The target is a polyketide cyclase from Desulfosarcina.

Target sequence: MTPFKAERVVRTYTMTVCAPPADVFPLLCPVREYEWIEPWSCDMIFSAGGMAENNAVFKTHFPAQGGQETWIVCRYEKDRAIEFIRLVPDLKVNRLDLSLTAQGGGTVLTWTHTYTGLSEPGNQWIRALTDEAFRSEKAALERMLDHYLKTGTMLKMADLDLETDPYAR

Starting nanobody, numbered sequentially along the chain: QVQLQESGGGLVQAGGSLRLSCAASGYTVKDLINGWYRQAPGKEREFVAAIFPFIFEYYADSVKGRFTISRDNAKNTVYLQMNSLKPEDTAVYYCAAIKEADDPDGYWGQGTQVTVSS

Backbone model:
Amino acid sequence: MTPFKAERVVRTYTMTVCAPPADVFPLLCPVREYEWIEPWSCDMIFSAGGMAENNAVFKTHFPAQGGQETWIVCRYEKDRAIEFIRLVPDLKVNRLDLSLTAQGGGTVLTWTHTYTGLSEPGNQWIRALTDEAFRSEKAALERMLDHYLKTGTMLKMADLDLETDPYAR
Amino acid sequence: QVQLQESGGGLVQAGGSLRLSCAASGYTVKDLINGWYRQAPGKEREFVAAIFPFIFEYYADSVKGRFTISRDNAKNTVYLQMNSLKPEDTAVYYCAAIKEADDPDGYWGQGTQVTVSS
Repeated sequence: MTPFKAERVVRTYTMTVCAPPADVFPLLCPVREYEWIEPWSCDMIFSAGGMAENNAVFKTHFPAQGGQETWIVCRYEKDRAIEFIRLVPDLKVNRLDLSLTAQGGGTVLTWTHTYTGLSEPGNQWIRALTDEAFRSEKAALERMLDHYLKTGTMLKMADLDLETDPYAR
Repeated sequence: QVQLQESGGGLVQAGGSLRLSCAASGYTVKDLINGWYRQAPGKEREFVAAIFPFIFEYYADSVKGRFTISRDNAKNTVYLQMNSLKPEDTAVYYCAAIKEADDPDGYWGQGTQVTVSS
């Protein structure tokens, strides 16, 4: 019987948005993400202030992530950084680090995910997470966030229309 | 080069089911956001469903609970399972893929007609 060997992948995405960290940081919150991520849904378990804070706990259920995730805020530095540990039991851990740096009148926001498998199915999930897929999802989030910062409104999935290529037929 | 080819449309009675297929080439379906849109005569194109690589699936309210988007990575194909069809679901259905980063445009298929009779 061979002992389990966990696999690890680190993925990083950096976005630049046209608002200062004080305007961006509050949006990186499970309560505020309802305002700019149309499919977002979560169950707040505990937060003394009712929003993101150190040691806040909430749950999400996105089937593509492999099931229900428990999120724990493990670092909270207002306007500079927020970190979450995201656990799917018996599958994987995803440590999400969000860091903000002021740049001119805007923010450089860096998303770093450290995925660790907790089982062979978890290792398989991690191997399937290509850099291309990761970047595609983060780029969609960048569009949603930047749209919200510029307009004060949500970029709806219905407004993600694609241009018709006249030569596609 | 990217091509998307829909199939599976047709005529069906209300309450029936159809499964649409979108065979993709020139990209890997699990690496992009794939979606279905529809356009009825005289109406603007509307969103139906989308599937993200590793975050979520999302549905228009009018189809939620009746339609399911899925993909088969081995066949590089995206599906739309349509159950409990209604006459208002009558439309041309288009599959689409959103390409990100330095490519501003996405990709569209030619569409497949779905007609639901009362």

All structures here are modeled, and every statement about binding is a prediction drawn from them, not a measurement.

## Design 1: P53K, F54A, Y58G

Together, P53K, F54A and Y58G in CDR2 are predicted to impair binding severely relative to the starting nanobody. Originally, Pro53 rests on target Ala133 and Glu137, Phe54 lies against target Trp125 and Leu129, and Tyr58 hydrogen-bonds to target Glu38. Losing these rings plausibly undermines the interface, but the variant cannot be placed reliably.

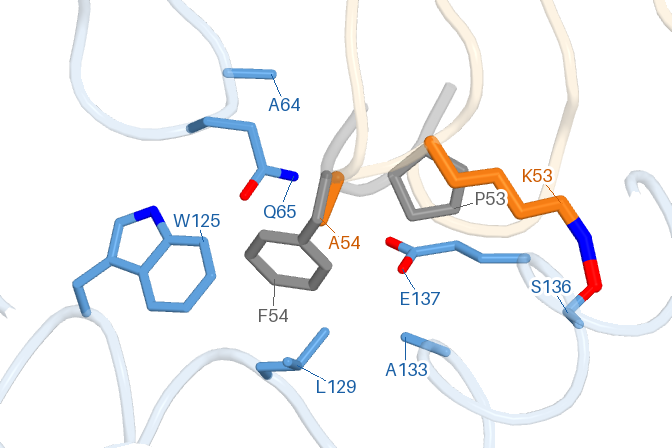
F54A and P53K near target Trp125, Leu129 and Glu137, with old side chains gray, new ones orange and target residues blue. Here and below, any dashes link polar atoms that lie close in one sampled model; the discussion ignores those that don't recur across predictions.

## Design 2: I33T, F52R, Y58L

Combining I33T in CDR1 with F52R and Y58L in CDR2 is expected to give a much weaker binder. Ile33 only grazes the target, whereas Phe52 and Tyr58 both lean on target Met157. The aromatic losses are the likelier cause, though no dependable pose emerges to confirm this.

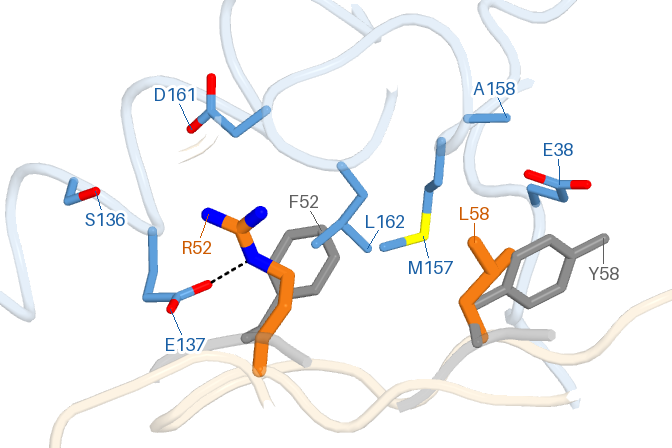
F52R and Y58L beside target Glu38, Glu137 and Met157.

## Design 3: K30N, D31Y, I98T

K30N and D31Y in CDR1, with I98T in CDR3, leave predicted binding about unchanged, so the start remains the current lead. Position 30 stays peripheral, while Asp31's hydrogen bond to target Thr130 and Ile98's contact with target Leu160 disappear. The nanobody shifts, and a new salt bridge from its Asp61 to target Lys156 may compensate.

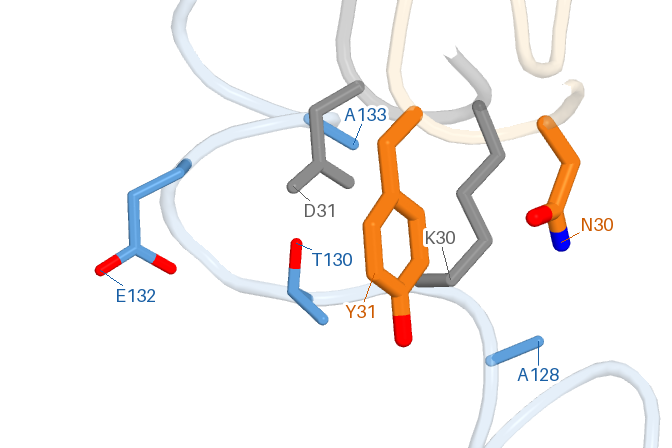
D31Y and K30N near target Ala128, Thr130 and Glu132.

## Design 4: D31K, P53N, A97I

D31K, P53N and A97I, one in each CDR, are predicted to impair binding. Lysine at 31 might seem a good partner for target Glu132, but it replaces a hydrogen-bonding aspartate, and the Pro53 ring goes too. Ala97 has no consistent contact to lose. Without a trustworthy pose, the cause stays open.

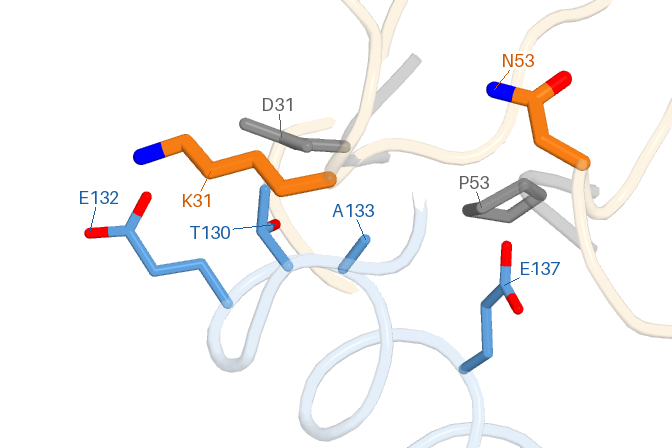
D31K and P53N with target Thr130, Glu132, Ala133 and Glu137.

## Design 5: D31H

On its own, D31H is expected to make a weaker binder. Histidine removes the like-charge pairing with target Glu132 and hydrogen-bonds to both that residue and Thr130, so local contacts do not explain the result. Farther away, binder Ile98 loses touch with target Leu160, which may contribute.

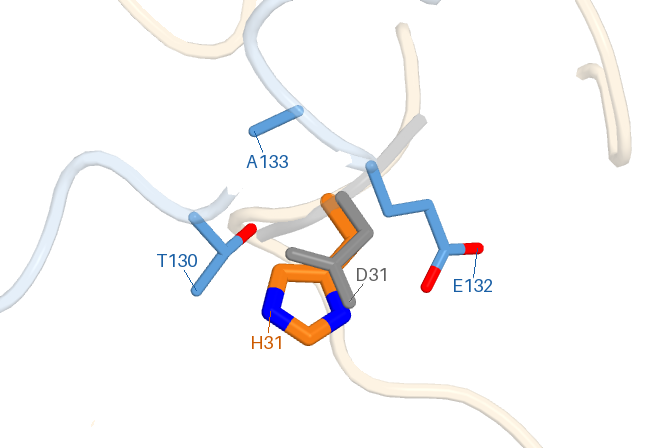
D31H beside target Thr130, Glu132 and Ala133.

## Design 6: E100L

The CDR3 substitution E100L is predicted to improve binding, and this design becomes the current lead. Glu100 touches target Ala139; leucine covers Ala140 as well. These helical alanines offer no partner for a charge, so a nonpolar side chain probably suits them better. Binder Asp31 also gains a backbone hydrogen bond to target Ser136.

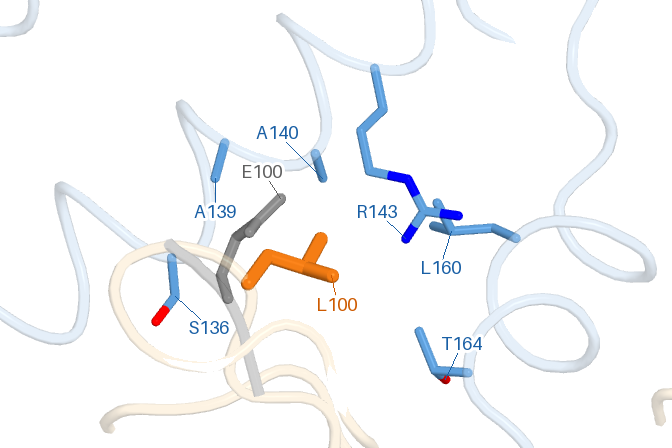
E100L among target Ala139, Ala140, Arg143 and Leu160.

## Design 7: K30F, F54Y, F56V

Adding K30F, F54Y and F56V to the current lead is expected to weaken binding greatly. In the lead, Lys30 hydrogen-bonds to the backbone of target Ala128, Phe54 nestles among target Trp125, Leu129 and Phe134, and Phe56 meets target Ile37, Pro39 and Phe62. A hydroxyl may fit poorly at 54 and valine may be too short at 56, but the variant's placement is uncertain.

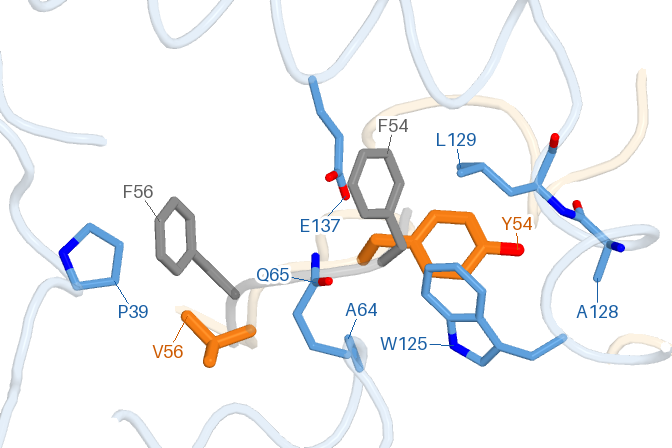
F54Y and F56V near target Pro39, Trp125 and Leu129.

## Design 8: I98N

I98N is predicted to impair binding. In the current lead, Ile98 of CDR3 lies against target Asp161; asparagine contacts neighboring Leu162 instead. A polar amide is probably a poor match for that leucine.

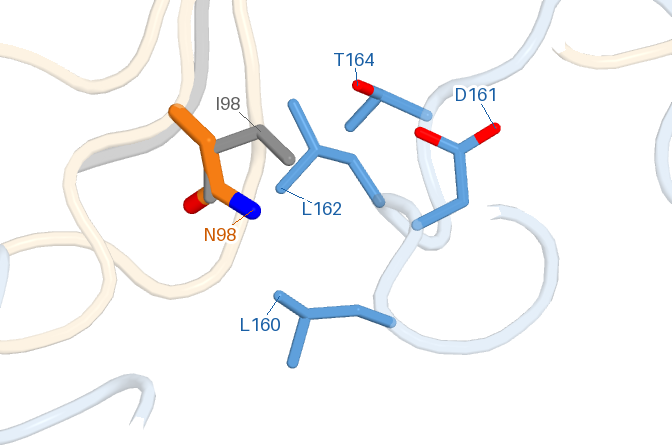
I98N beside target Leu160, Asp161 and Leu162.

## Design 9: I98V

A weaker binder is also expected from I98V. Valine makes the same switch from target Asp161 to Leu162, so polarity alone cannot explain both results. Isoleucine's size and shape may matter; threonine is tolerated in design 3, but alongside other substitutions and in a shifted pose.

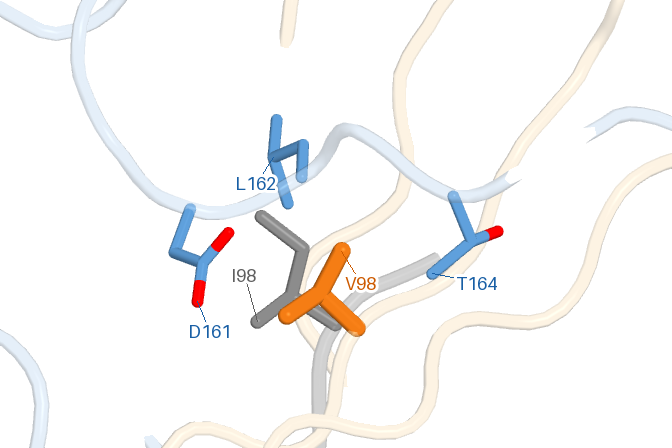
I98V with target Asp161, Leu162 and Thr164.

## Design 10: I55K

In CDR2, I55K is predicted to impair binding sharply. Ile55 sits against target Phe62 and Glu137, and its backbone hydrogen-bonds to the latter. Lysine merely brushes target Ala64 and forms no salt bridge with the glutamate. Binder Phe54 and Phe56 lose contacts too, suggesting that the long, charged chain unsettles the loop.

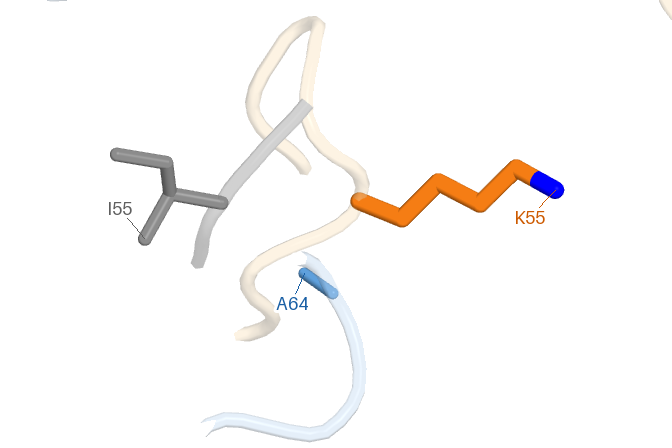
I55K near target Ala64, with the old binder overlaid on the new pose.

## Design 11: F56I

With F56I, the nanobody is expected to be a far weaker binder. The CDR2 phenylalanine spans target Ile37, Pro39 and Phe62, while isoleucine reaches only Pro39. Binder Phe52 and Tyr58 also lose packing. Hydrophobicity alone seems insufficient here: the patch appears to need the breadth of a ring.

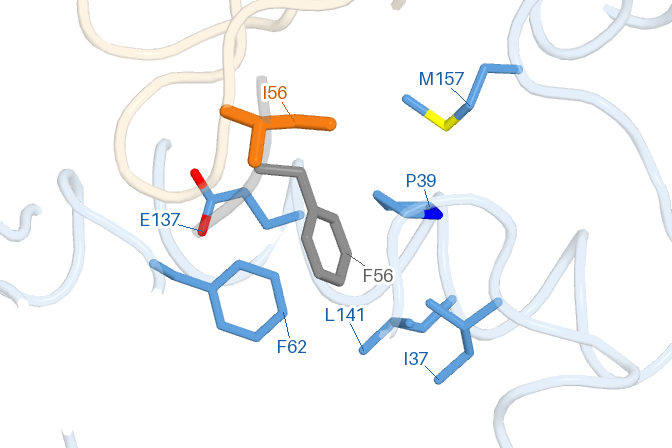
F56I among target Ile37, Pro39 and Phe62.

## Design 12: D105S

D105S makes little difference to predicted binding and is not kept. This CDR3 position lies at the rim, where aspartate skims target Thr164 and serine skims target Leu162, so neither probably contributes much.

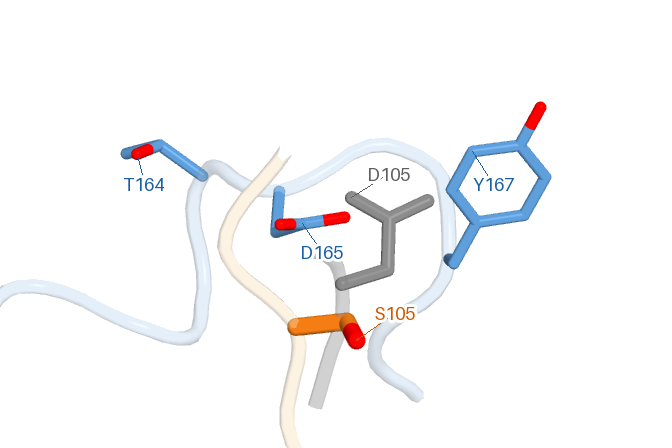
D105S near target Thr164, Asp165 and Tyr167.

## Design 13: D31N, L32R, F54I

Predicted binding holds roughly steady with D31N, L32R and F54I, and the current lead stands. Asn31 hydrogen-bonds to target Glu132 in place of Thr130, and Arg32 makes no lasting contact. Ile54 keeps phenylalanine's packing partners, including target Trp125, Leu129 and Phe134, but loses the backbone bond to Gln65. That pocket may accept an aliphatic group, although the CDR1 substitutions could mask a cost.

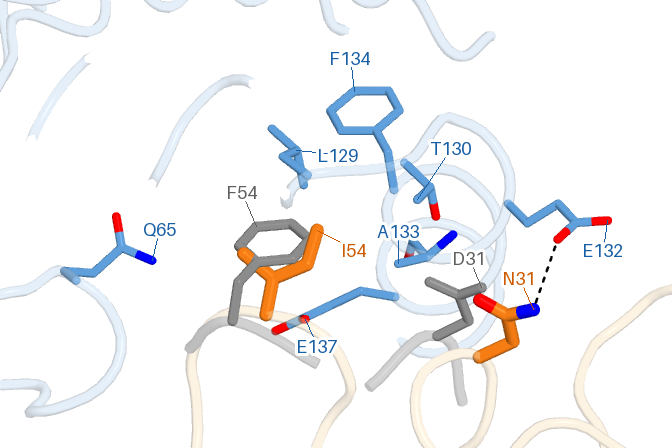
F54I and D31N with target Leu129, Glu132 and Phe134.

## Design 14: I55T

I55T is expected to yield a stronger binder and joins E100L in the current lead. Threonine preserves the contact with target Phe62 and the backbone bond to Glu137, while adding side-chain hydrogen bonds to target Gln65 and Glu137. Branched like isoleucine, it probably fills a similar space while its hydroxyl satisfies these polar neighbors.

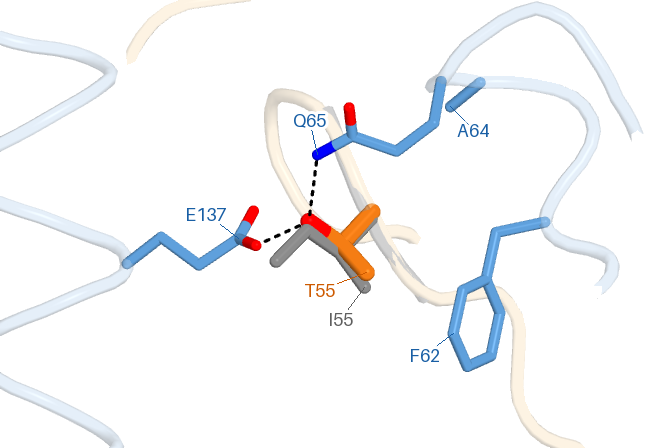
I55T beside target Phe62, Gln65 and Glu137.

## Design 15: K30Q, A101K, P104G

K30Q in CDR1, with A101K and P104G in CDR3, is predicted to improve binding, and all three carry forward. Lys101 settles against target Ala139, which alanine hardly reaches, and binder Leu100 gains contact with target Leu160. Gln30 gives up the hydrogen bond to target Ala128, and Gly104 has no regular partner. Better CDR3 packing may explain the gain, but no substitution is tested alone.

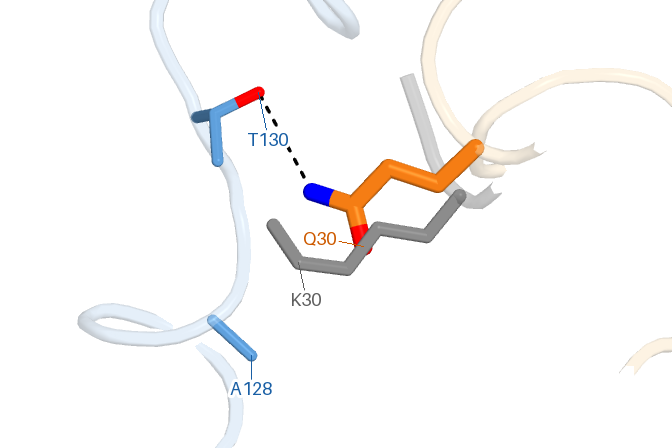
K30Q near target Ala128 and Thr130.

## Design 16: Y107V

Y107V is predicted to be about neutral and is not adopted. Tyr107, at the end of CDR3, touches target Asp165, whereas valine makes no persistent contact. That interaction therefore seems dispensable.

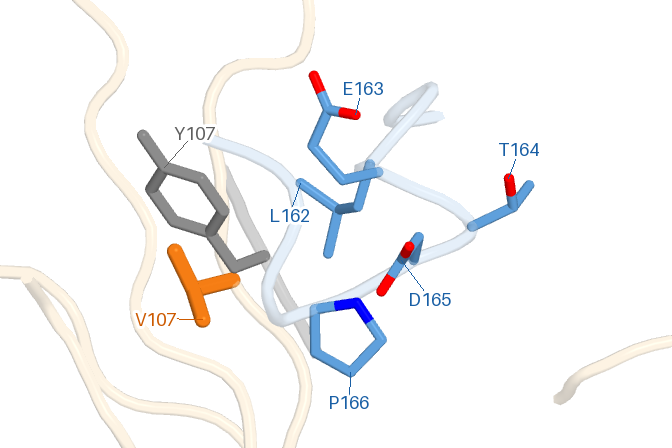
Y107V beside target Thr164, Asp165 and Pro166.

## Design 17: P53R

A much weaker binder is expected from P53R. Proline fits against target Ala133 and Glu137. Arginine forms a salt bridge with target Glu132, but the pose moves and binder Asp31 loses its hydrogen bonds to target Ala133 and Ser136. The new charge pair apparently cannot repay that disruption, and proline's rigidity may also help shape CDR2.

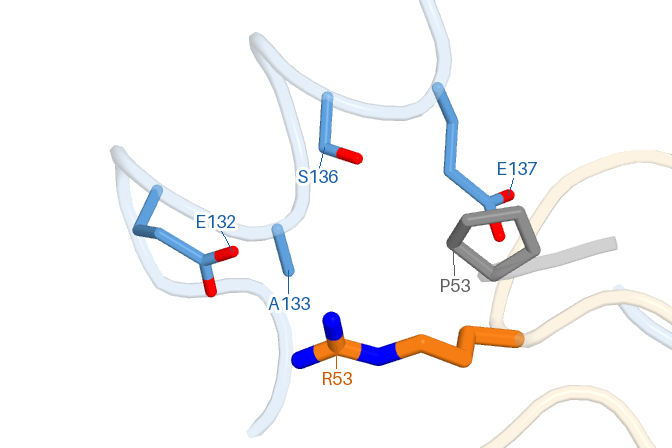
P53R among target Glu132, Ala133, Ser136 and Glu137.

## The final design and the target's preferences

Design 15 is the best overall, carrying K30Q, I55T, E100L, A101K and P104G, and is predicted to bind far more strongly than the start.

Final sequence: QVQLQESGGGLVQAGGSLRLSCAASGYTVQDLINGWYRQAPGKEREFVAAIFPFTFEYYADSVKGRFTISRDNAKNTVYLQMNSLKPEDTAVYYCAAIKLKDDGDGYWGQGTQVTVSS

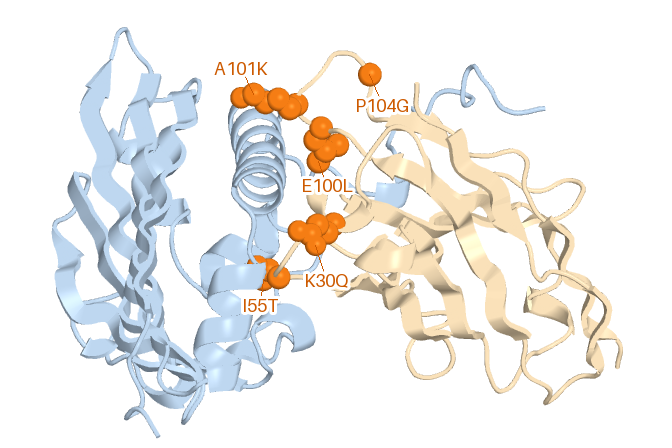
The final complex, with the target pale blue, the binder pale orange and side chains that differ from the start as orange spheres.

The predictions favor an interface built around CDR2. They prefer proline at binder position 53, a bulky nonpolar group at 54 against target Trp125, Leu129 and Phe134, threonine at 55 to hydrogen-bond with target Gln65 and Glu137, and phenylalanine at 56 across target Ile37, Pro39 and Phe62. Binder Phe52 and Tyr58 look worth preserving, though neither is changed alone.

In CDR3, the models favor isoleucine at 98 near target Leu162 and leucine at 100 against target Ala140 and Leu160. In CDR1, Asp31 fares better than histidine despite the nearby target Glu132. Binder positions 105 and 107 appear tolerant.

The predictions argue against long, positively charged side chains at 53 or 55, smaller ones at 56 or 98, and a return to glutamate at 100. Although the target site has several glutamates, snug packing and compact hydrogen-bonding groups fare better in CDR2 than added positive charge.